# Substitutions in a minibinder against a YkgJ family cysteine cluster protein

The binder covers a surface made of a short helix, adjoining strand segments and proline-rich loops, where nonpolar side chains lie alongside arginines and acidic residues. This surface belongs to a YkgJ family cysteine cluster protein from Actinomycetota. All structures here are computed models, and all binding outcomes are predictions drawn from them rather than measurements.

Target: MPDGGRHDEGDLPAGDFSAWMTEMRGALRGEHGADVPCGGCTACCTSSQFVHIGPDEADTLSHVPAALLFPAPRLPRGHVLLGYDEHGRCPMLVDDTCSIYEHRPRACRTYDCRVFPAAGLGVDDDKPLIARRARRWRFSHPTRADQARHDAVRAAAAYLQEHAGSLPRGAVPSDATKLAVLAVELHEAFLGRDGGTGEATVVEPGPREVQVELGRRW

Starting binder: MSARLRSYLRQLEELAGMGPEEYQAAAVRDIKKTIDELAEEGSVDEAREFLEAVREYYAEHIR

Folding the sequences together gives this model.
């Protein structure tokens, strides 16, 4: 091939960072579902994911064949899991489209792989399709506050990974998704103001401040 | 994996063969993986409780 084009597009707009963060935190608090612009992506549906469905999700439960569900271990009666086939695909994925899209479980409605580039974290090694998709997301930073918040989330994630051995047992999740989410929730402790300009900047809090914030969450 | 746990798994496979084969095979595979994970974590009692919950679920919602 004489010349390959250098304009490989891979990048996907993730949105303005502060707007994304507000939406994702609202979704995590149960205020709404996540609005992830997945388009035709099926990475999370094809990556050997168990999907939890709670007993309060009657709409979802009425649209999934009961034979595909089984009780969730370590959870009360009524909590179930939807599994995956021998190729790691969700059984409700038909012709590369979720056959129950309008009735998706809460877990599917709130999963947002943009959290990985937000925290600067890799996806688990056994999830290469999710990793490939997550690497394509690009946030916009129209304000300095957007950039400072993104840097603060990355700093929080790095801090948690570096200091996991000195933090309370169980306070730092081993799961990459949960770690990235925790970094988002802690990021405000890593924000400060430049004394000269008053502009938002990244700071590292003292260990006690991090431990207080972790204690509020677990 | 204990002999009791293997016996429960065989019973589940027999029950799964009674319904729509496509759906039951997927569920059985996922249930076996879940049981293996619980047993690997060293909790035979949790694996037994899980299998009993599966049997109860199928009795209530499946043939």
């Amino acid at each position: 091939m004489p010349d390959g084009g250098r304009h490989d597009e891979g990048d996907l707009p993730a949105g303005d960072f502060s707007a994304w963060m507000t939406e994702m935190r609202g979704a995590l608090r149960g205020e709404h579902g996540a609005d992830v612009p997945c388009g035709g992506c099926t990475a999370c549906c094809t990556s050997s994911q168990f999907v939890h469905i709670g007993p309060d999700e009657a709409d979802t439960l009425s649209h999934v064949p009961a034979a595909l569900l089984f009780p969730a271990p370590r959870l009360p009666r009524g909590h179930v899991l939807l599994g995956y086939d021998e190729h790691g695909r969700c059984p409700m994925l038909v012709d590369d489209t979720c056959s129950i899209y309008e009735h998706r479980p809460r877990a599917c409605r709130t999963y947002d792989c943009r959290v990985f580039p937000a925290a600067g974290l890799g996806v688990d090694d056994d999830k290469p399709l999710i990793a490939r998709r997550a690497r394509r997301w690009r946030f916009s930073h129209p304000t300095r506050a957007d950039q400072a918040r993104h840097d603060a989330v990355r700093a929080a994630a790095a801090y948690l990974q570096e200091h996991a051995g000195s933090l309370p047992r169980g306070a730092v999740p081993s799961d990459a998704t949960k770690l990235a989410v925790l970094a988002v929730e802690l990021h405000e402790a890593f924000l400060g103001r430049d004394g000269g300009t008053g502009e938002a900047t990244v700071v590292e809090p003292g260990p006690r401040e991090v431990q207080v914030e972790l204690g509020r969450r677990w | 994996m204990s002999a009791r746990l293997r016996s429960y798994l065989r019973q589940l496979e027999e029950l799964a063969g009674m319904g729509p084969e496509e759906y039951q095979a997927a569920a059985v595979r996922d249930i076996k993986k879940t049981i293996d994970e619980l047993a690997e974590e060293g909790s035979v009692d949790e694996a037994r409780e899980f299998l009993e919950a599966v049997r109860e679920y199928y009795a209530e919602h499946i043939r």

The 63-residue binder meets the target mainly through its second and third helices. Each trial makes substitutions in the baseline, the best design up to that point.

## Trial 1

The variant with methionine in place of Gln24 and glycine in place of Glu60 is predicted to lose affinity. In the baseline, Gln24 grazes target Ala67 and Glu60 forms a salt bridge with target Arg77. The variant has no reliably modeled placement. Glycine cannot form that bridge and may loosen the third helix, but the two substitutions cannot be judged separately.

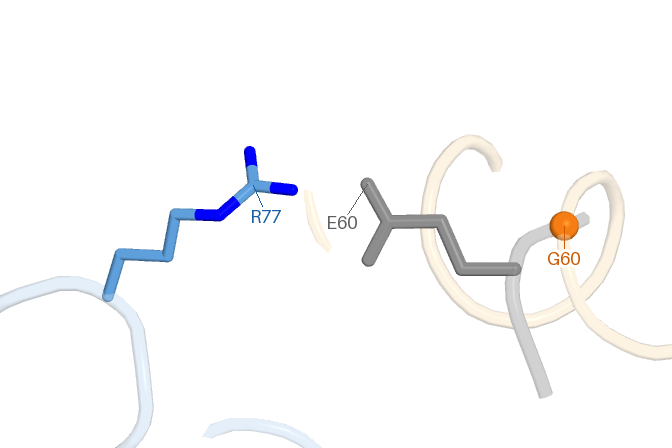
Glycine in place of Glu60, overlaid on the earlier pose near target Arg77, with the old side chain gray, the new residue orange and the target blue. These views use one predicted model apiece and draw its polar contacts as dashes; some don't hold up in repeat predictions, and the text doesn't count them.

## Trial 2

For the binder carrying asparagine in place of Asp30, predicted association is favored over the baseline. Both second-helix side chains rest against target Phe50, Phe70 and Gly83 and hydrogen-bond to the backbone of Tyr84. The contacts do not explain the gain, though a neutral amide may be easier than a charge to bury beside aromatic rings. This variant becomes the baseline.

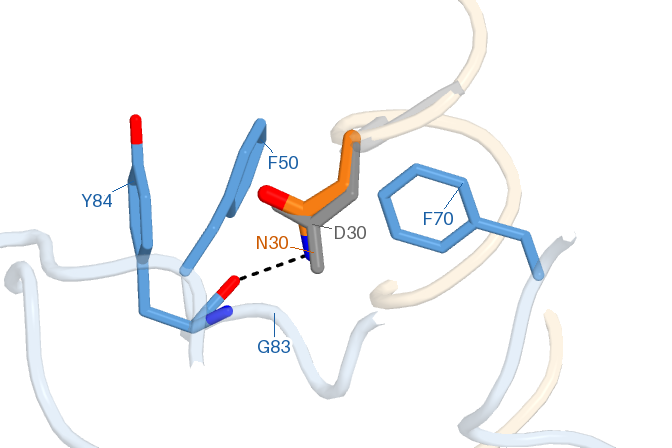
Asparagine in place of Asp30, with target Phe50, Phe70, Gly83 and Tyr84.

## Trial 3

Glutamine in place of Ile31 is expected to weaken the complex greatly. The isoleucine, on the second helix, lies against target Phe70, whereas the variant cannot be positioned with confidence. This particular baseline may depend on that nonpolar contact, and it keeps Ile31.

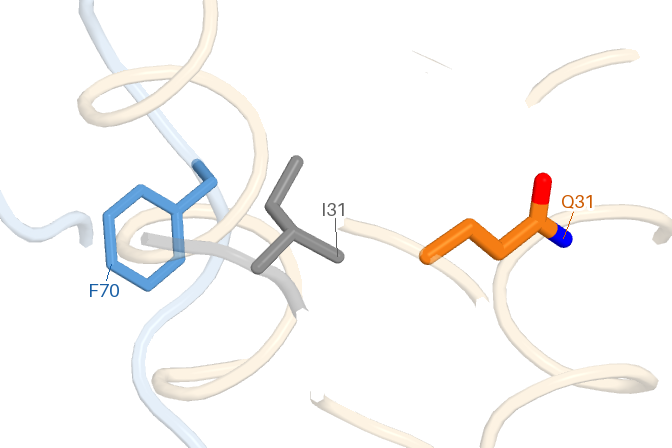
Glutamine in place of Ile31, overlaid on the earlier pose near target Phe70.

## Trial 4

With leucine in place of Gly19 and isoleucine in place of Ala26, we see much tighter predicted binding. Loop residue Gly19 has no lasting contact, while leucine reaches target Ala67. On the second helix, Ala26 only brushes target Leu68 and Tyr84, while isoleucine packs against both, plus Asp85 and Pro91. Added nonpolar coverage plausibly explains the gain, although each substitution's share is unknown. Both enter the baseline.

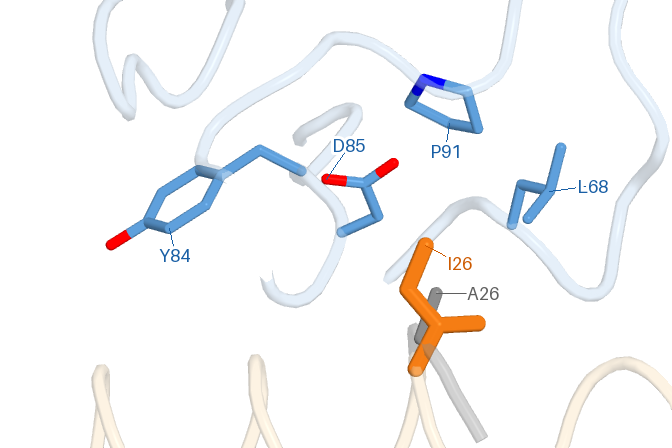
Isoleucine in place of Ala26, with target Leu68, Tyr84, Asp85 and Pro91.

## Trial 5

Glutamine in place of Arg29, together with aspartate in place of Glu41, appears inconsequential for predicted binding. Position 29 trades a salt bridge with target Glu86 for hydrogen bonds to the backbone of target residues 84–86. The shorter Asp41 retains the bridge to target Arg74. One polar interaction may be compensating for another, and the baseline stands.

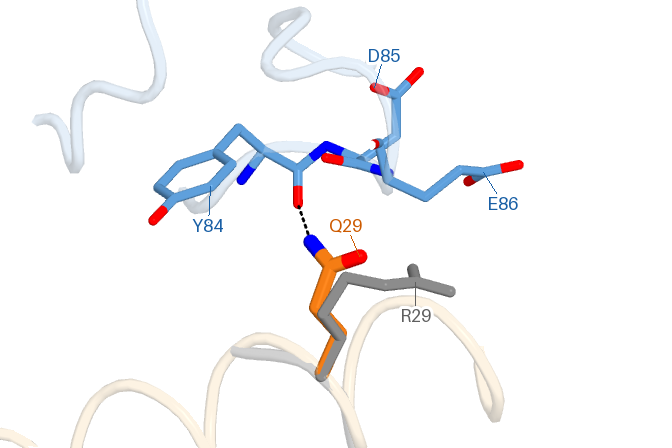
Glutamine in place of Arg29, with target Tyr84, Asp85 and Glu86.

## Trial 6

Threonine in place of Glu41 gives a binder likely on par with the baseline. A hydrogen bond to target Arg74 replaces the salt bridge. Charge here seems dispensable, perhaps because binder Glu46 also pairs with that arginine. The substitution is not retained.

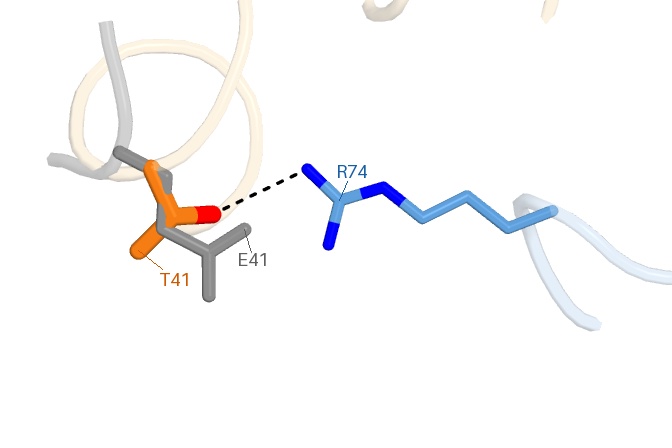
Threonine in place of Glu41, with target Arg74.

## Trial 7

The variant with tyrosine in place of Asn30 is predicted to lose affinity. Tyrosine still touches target Phe50 and Phe70, but gives up the Gly83 contact and the hydrogen bond to the Tyr84 backbone. The site seems to suit a compact polar group, which both aspartate and asparagine supply. Asn30 stays.

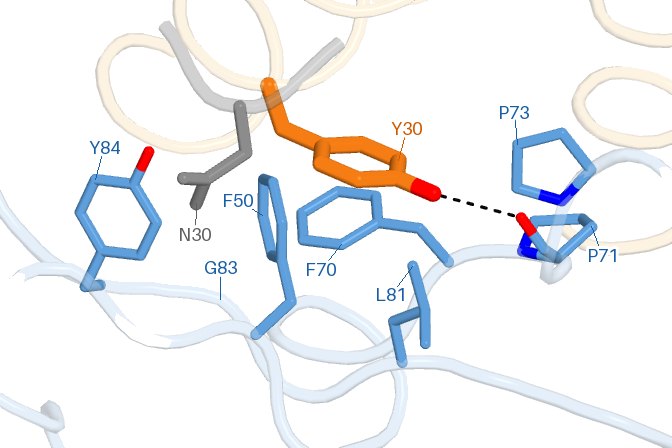
Tyrosine in place of Asn30, with target residues including Phe50, Phe70, Gly83 and Tyr84.

## Trial 8

For the binder carrying arginine in place of Asp36 and alanine in place of Glu56, modeled association is on par with the baseline. Neither residue at position 36 engages the target. Alanine removes a third-helix salt bridge to target Arg77, possibly tolerated because binder Glu60 remains available. Neither substitution is kept.

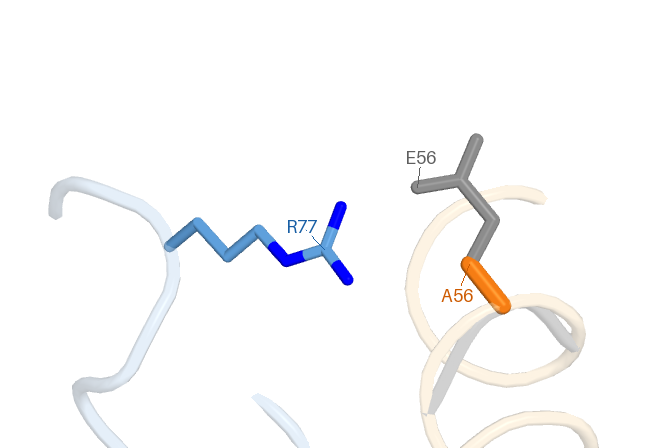
Alanine in place of Glu56, with target Arg77.

## Trial 9

Glutamine in place of Ile31, combined with alanine in place of Ile35, is expected to leave the complex about as stable. Neither position holds a steady target contact before or after, and binder Thr34 gains one with target Phe70. Unlike in trial 3, Ile31 has no contact to lose. The arrival of Leu19 and Ile26 may account for the different outcome, though Ala35 could also contribute. The baseline is unchanged.

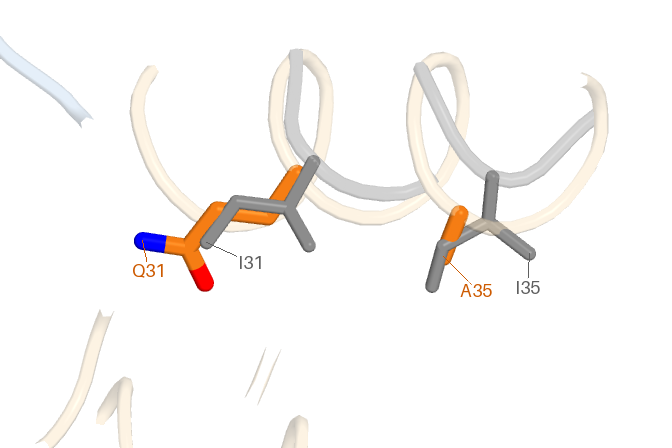
Glutamine in place of Ile31 and alanine in place of Ile35, with no target residue close enough to draw.

## Trial 10

If we introduce tryptophan in place of Tyr23, predicted binding holds steady. Either ring, on the second helix, covers target Pro65, Ala67 and Leu68, so this patch appears to accept both sizes. Binder Ile26 meanwhile loses touch with target Tyr84 and Pro91. Tyr23 is retained.

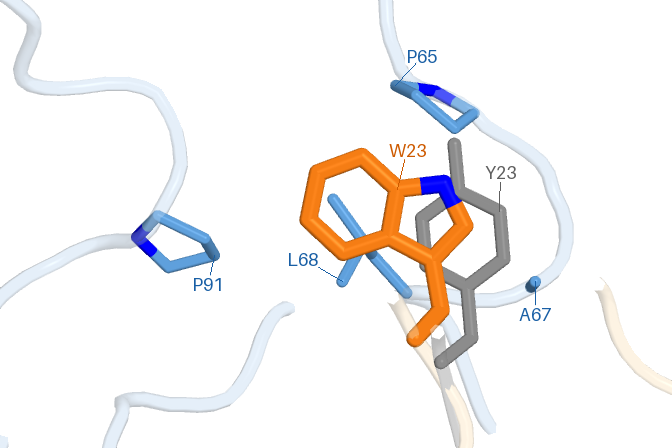
Tryptophan in place of Tyr23, with target Pro65, Ala67, Leu68 and Pro91.

## Trial 11

Methionine in place of Leu9 appears to make little difference to computed binding. Both are nonpolar, helix-friendly residues, and neither engages the target from this first-helix position. The baseline keeps leucine.

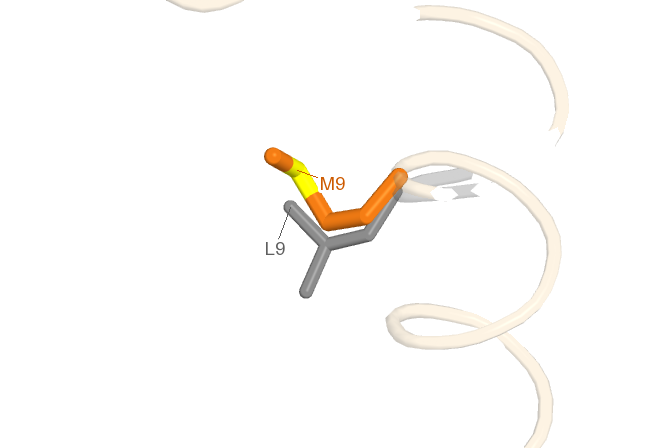
Methionine in place of Leu9, with no target residue within drawing range.

## Trial 12

Glycine in place of Pro20, with glutamate in place of His61, gives what is likely a far poorer binder. Loop residue Pro20 skims target Ala67 and glycine does not, while third-helix position 61 skims target Ala66 either way. Binder Arg29 gains a hydrogen bond to the backbone of target Tyr84. Binder Ile26 loses target Tyr84 and Pro91, but did so without penalty in trial 10.

These shifts hardly explain so large a drop. A more flexible loop beside binder Leu19 or the added negative charge could be responsible, and neither substitution is kept.

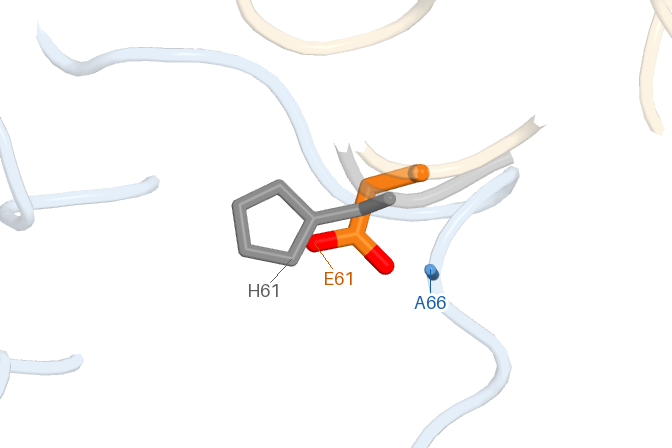
Glutamate in place of His61, with target Ala66.

## Trial 13

The variant with isoleucine in place of binder Phe50 is predicted to keep the baseline's affinity. This third-helix phenylalanine touches target Phe70 and Pro73, while isoleucine reaches only Pro73. Binder Thr34 picks up contact with Phe70, which may compensate. The baseline stands.

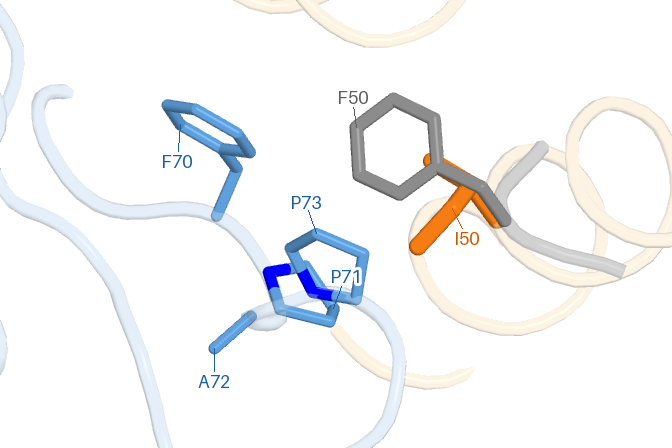
Isoleucine in place of binder Phe50, with target Phe70, Pro71, Ala72 and Pro73.

## Trial 14

For the binder carrying methionine in place of Leu9 and leucine in place of Gly17, predicted association matches the baseline. Neither first-helix position makes a lasting target contact before or after, so the added nonpolar bulk apparently finds no partner. Neither is carried forward.

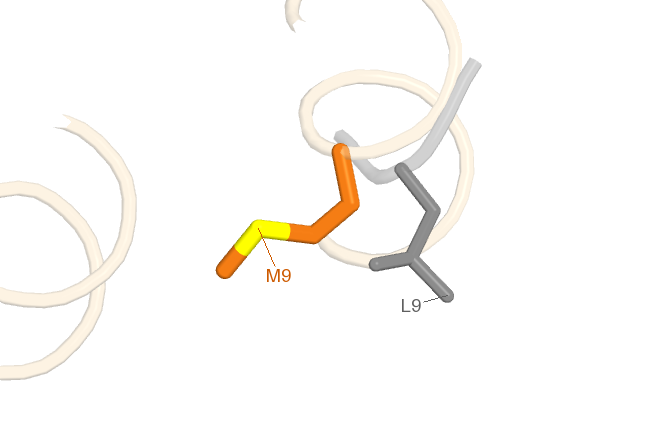
Methionine in place of Leu9, shown without target residues because none is close enough.

## Trial 15

Glutamate in place of Arg48 is expected to leave the complex essentially unchanged. Neither side chain engages the target from this third-helix position, which probably explains why reversing the charge matters little. Arg48 stays.

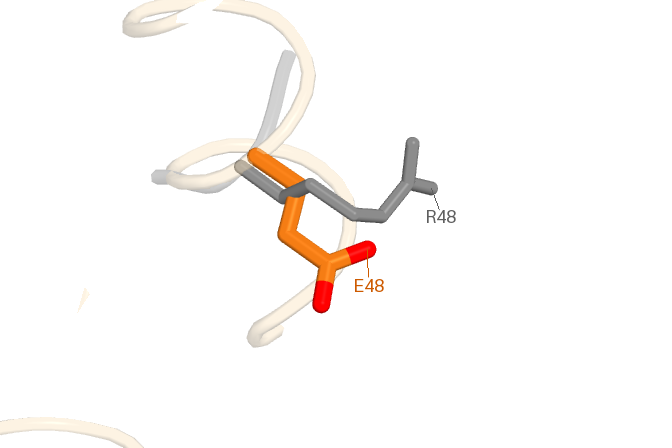
Glutamate in place of Arg48, with no target residue near enough to show.

## Trial 16

With tyrosine in place of Leu38, we see steady predicted binding. This second-helix position exchanges packing against target Pro73 for packing against neighboring Arg74, apparently an even trade. Leu38 is retained.

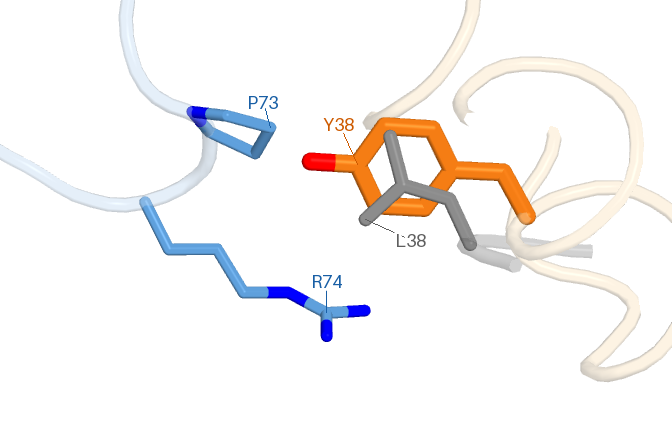
Tyrosine in place of Leu38, with target Pro73 and Arg74.

## What the predictions favor

The best design comes from trial 4 and differs from the start by Leu19, Ile26 and Asn30. It is predicted to bind far better, with a confidently modeled interface.

Final binder: MSARLRSYLRQLEELAGMLPEEYQAIAVRNIKKTIDELAEEGSVDEAREFLEAVREYYAEHIR

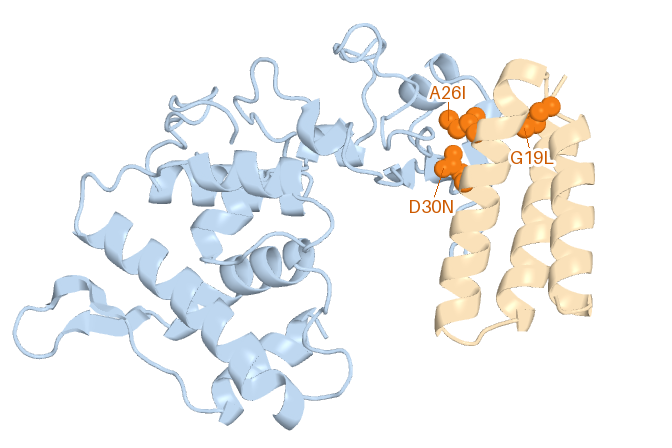
The final complex, with the target pale blue, the binder pale orange and the side chains that differ from the start as orange spheres.

The predictions favor broad nonpolar coverage of target Ala67 and Leu68, supplied by aliphatic side chains at binder positions 19 and 26 and an aromatic ring at 23. Binder position 30 suits a small, neutral polar residue, with asparagine the best tried, that fits beside target Phe50 and Phe70 and bonds to the Tyr84 backbone.

Binder Thr34, Leu38 and Phe50 cover target Pro73, with some latitude in shape at 38 and 50. Binder Ala53, Val54 and Tyr57 cover target Pro71, and Tyr57 also bonds to the backbone of target Ala66, though these three positions are untested. Acidic side chains complement target Arg74 and Arg77, yet the charge at binder position 41 or 56 appears expendable.

The models argue against a bulky ring at binder position 30 and against glutamine at 31 while that position packs against target Phe70. They also disfavor Met24 with Gly60 and, strongly, Gly20 with Glu61, although the glycines alone cannot be blamed.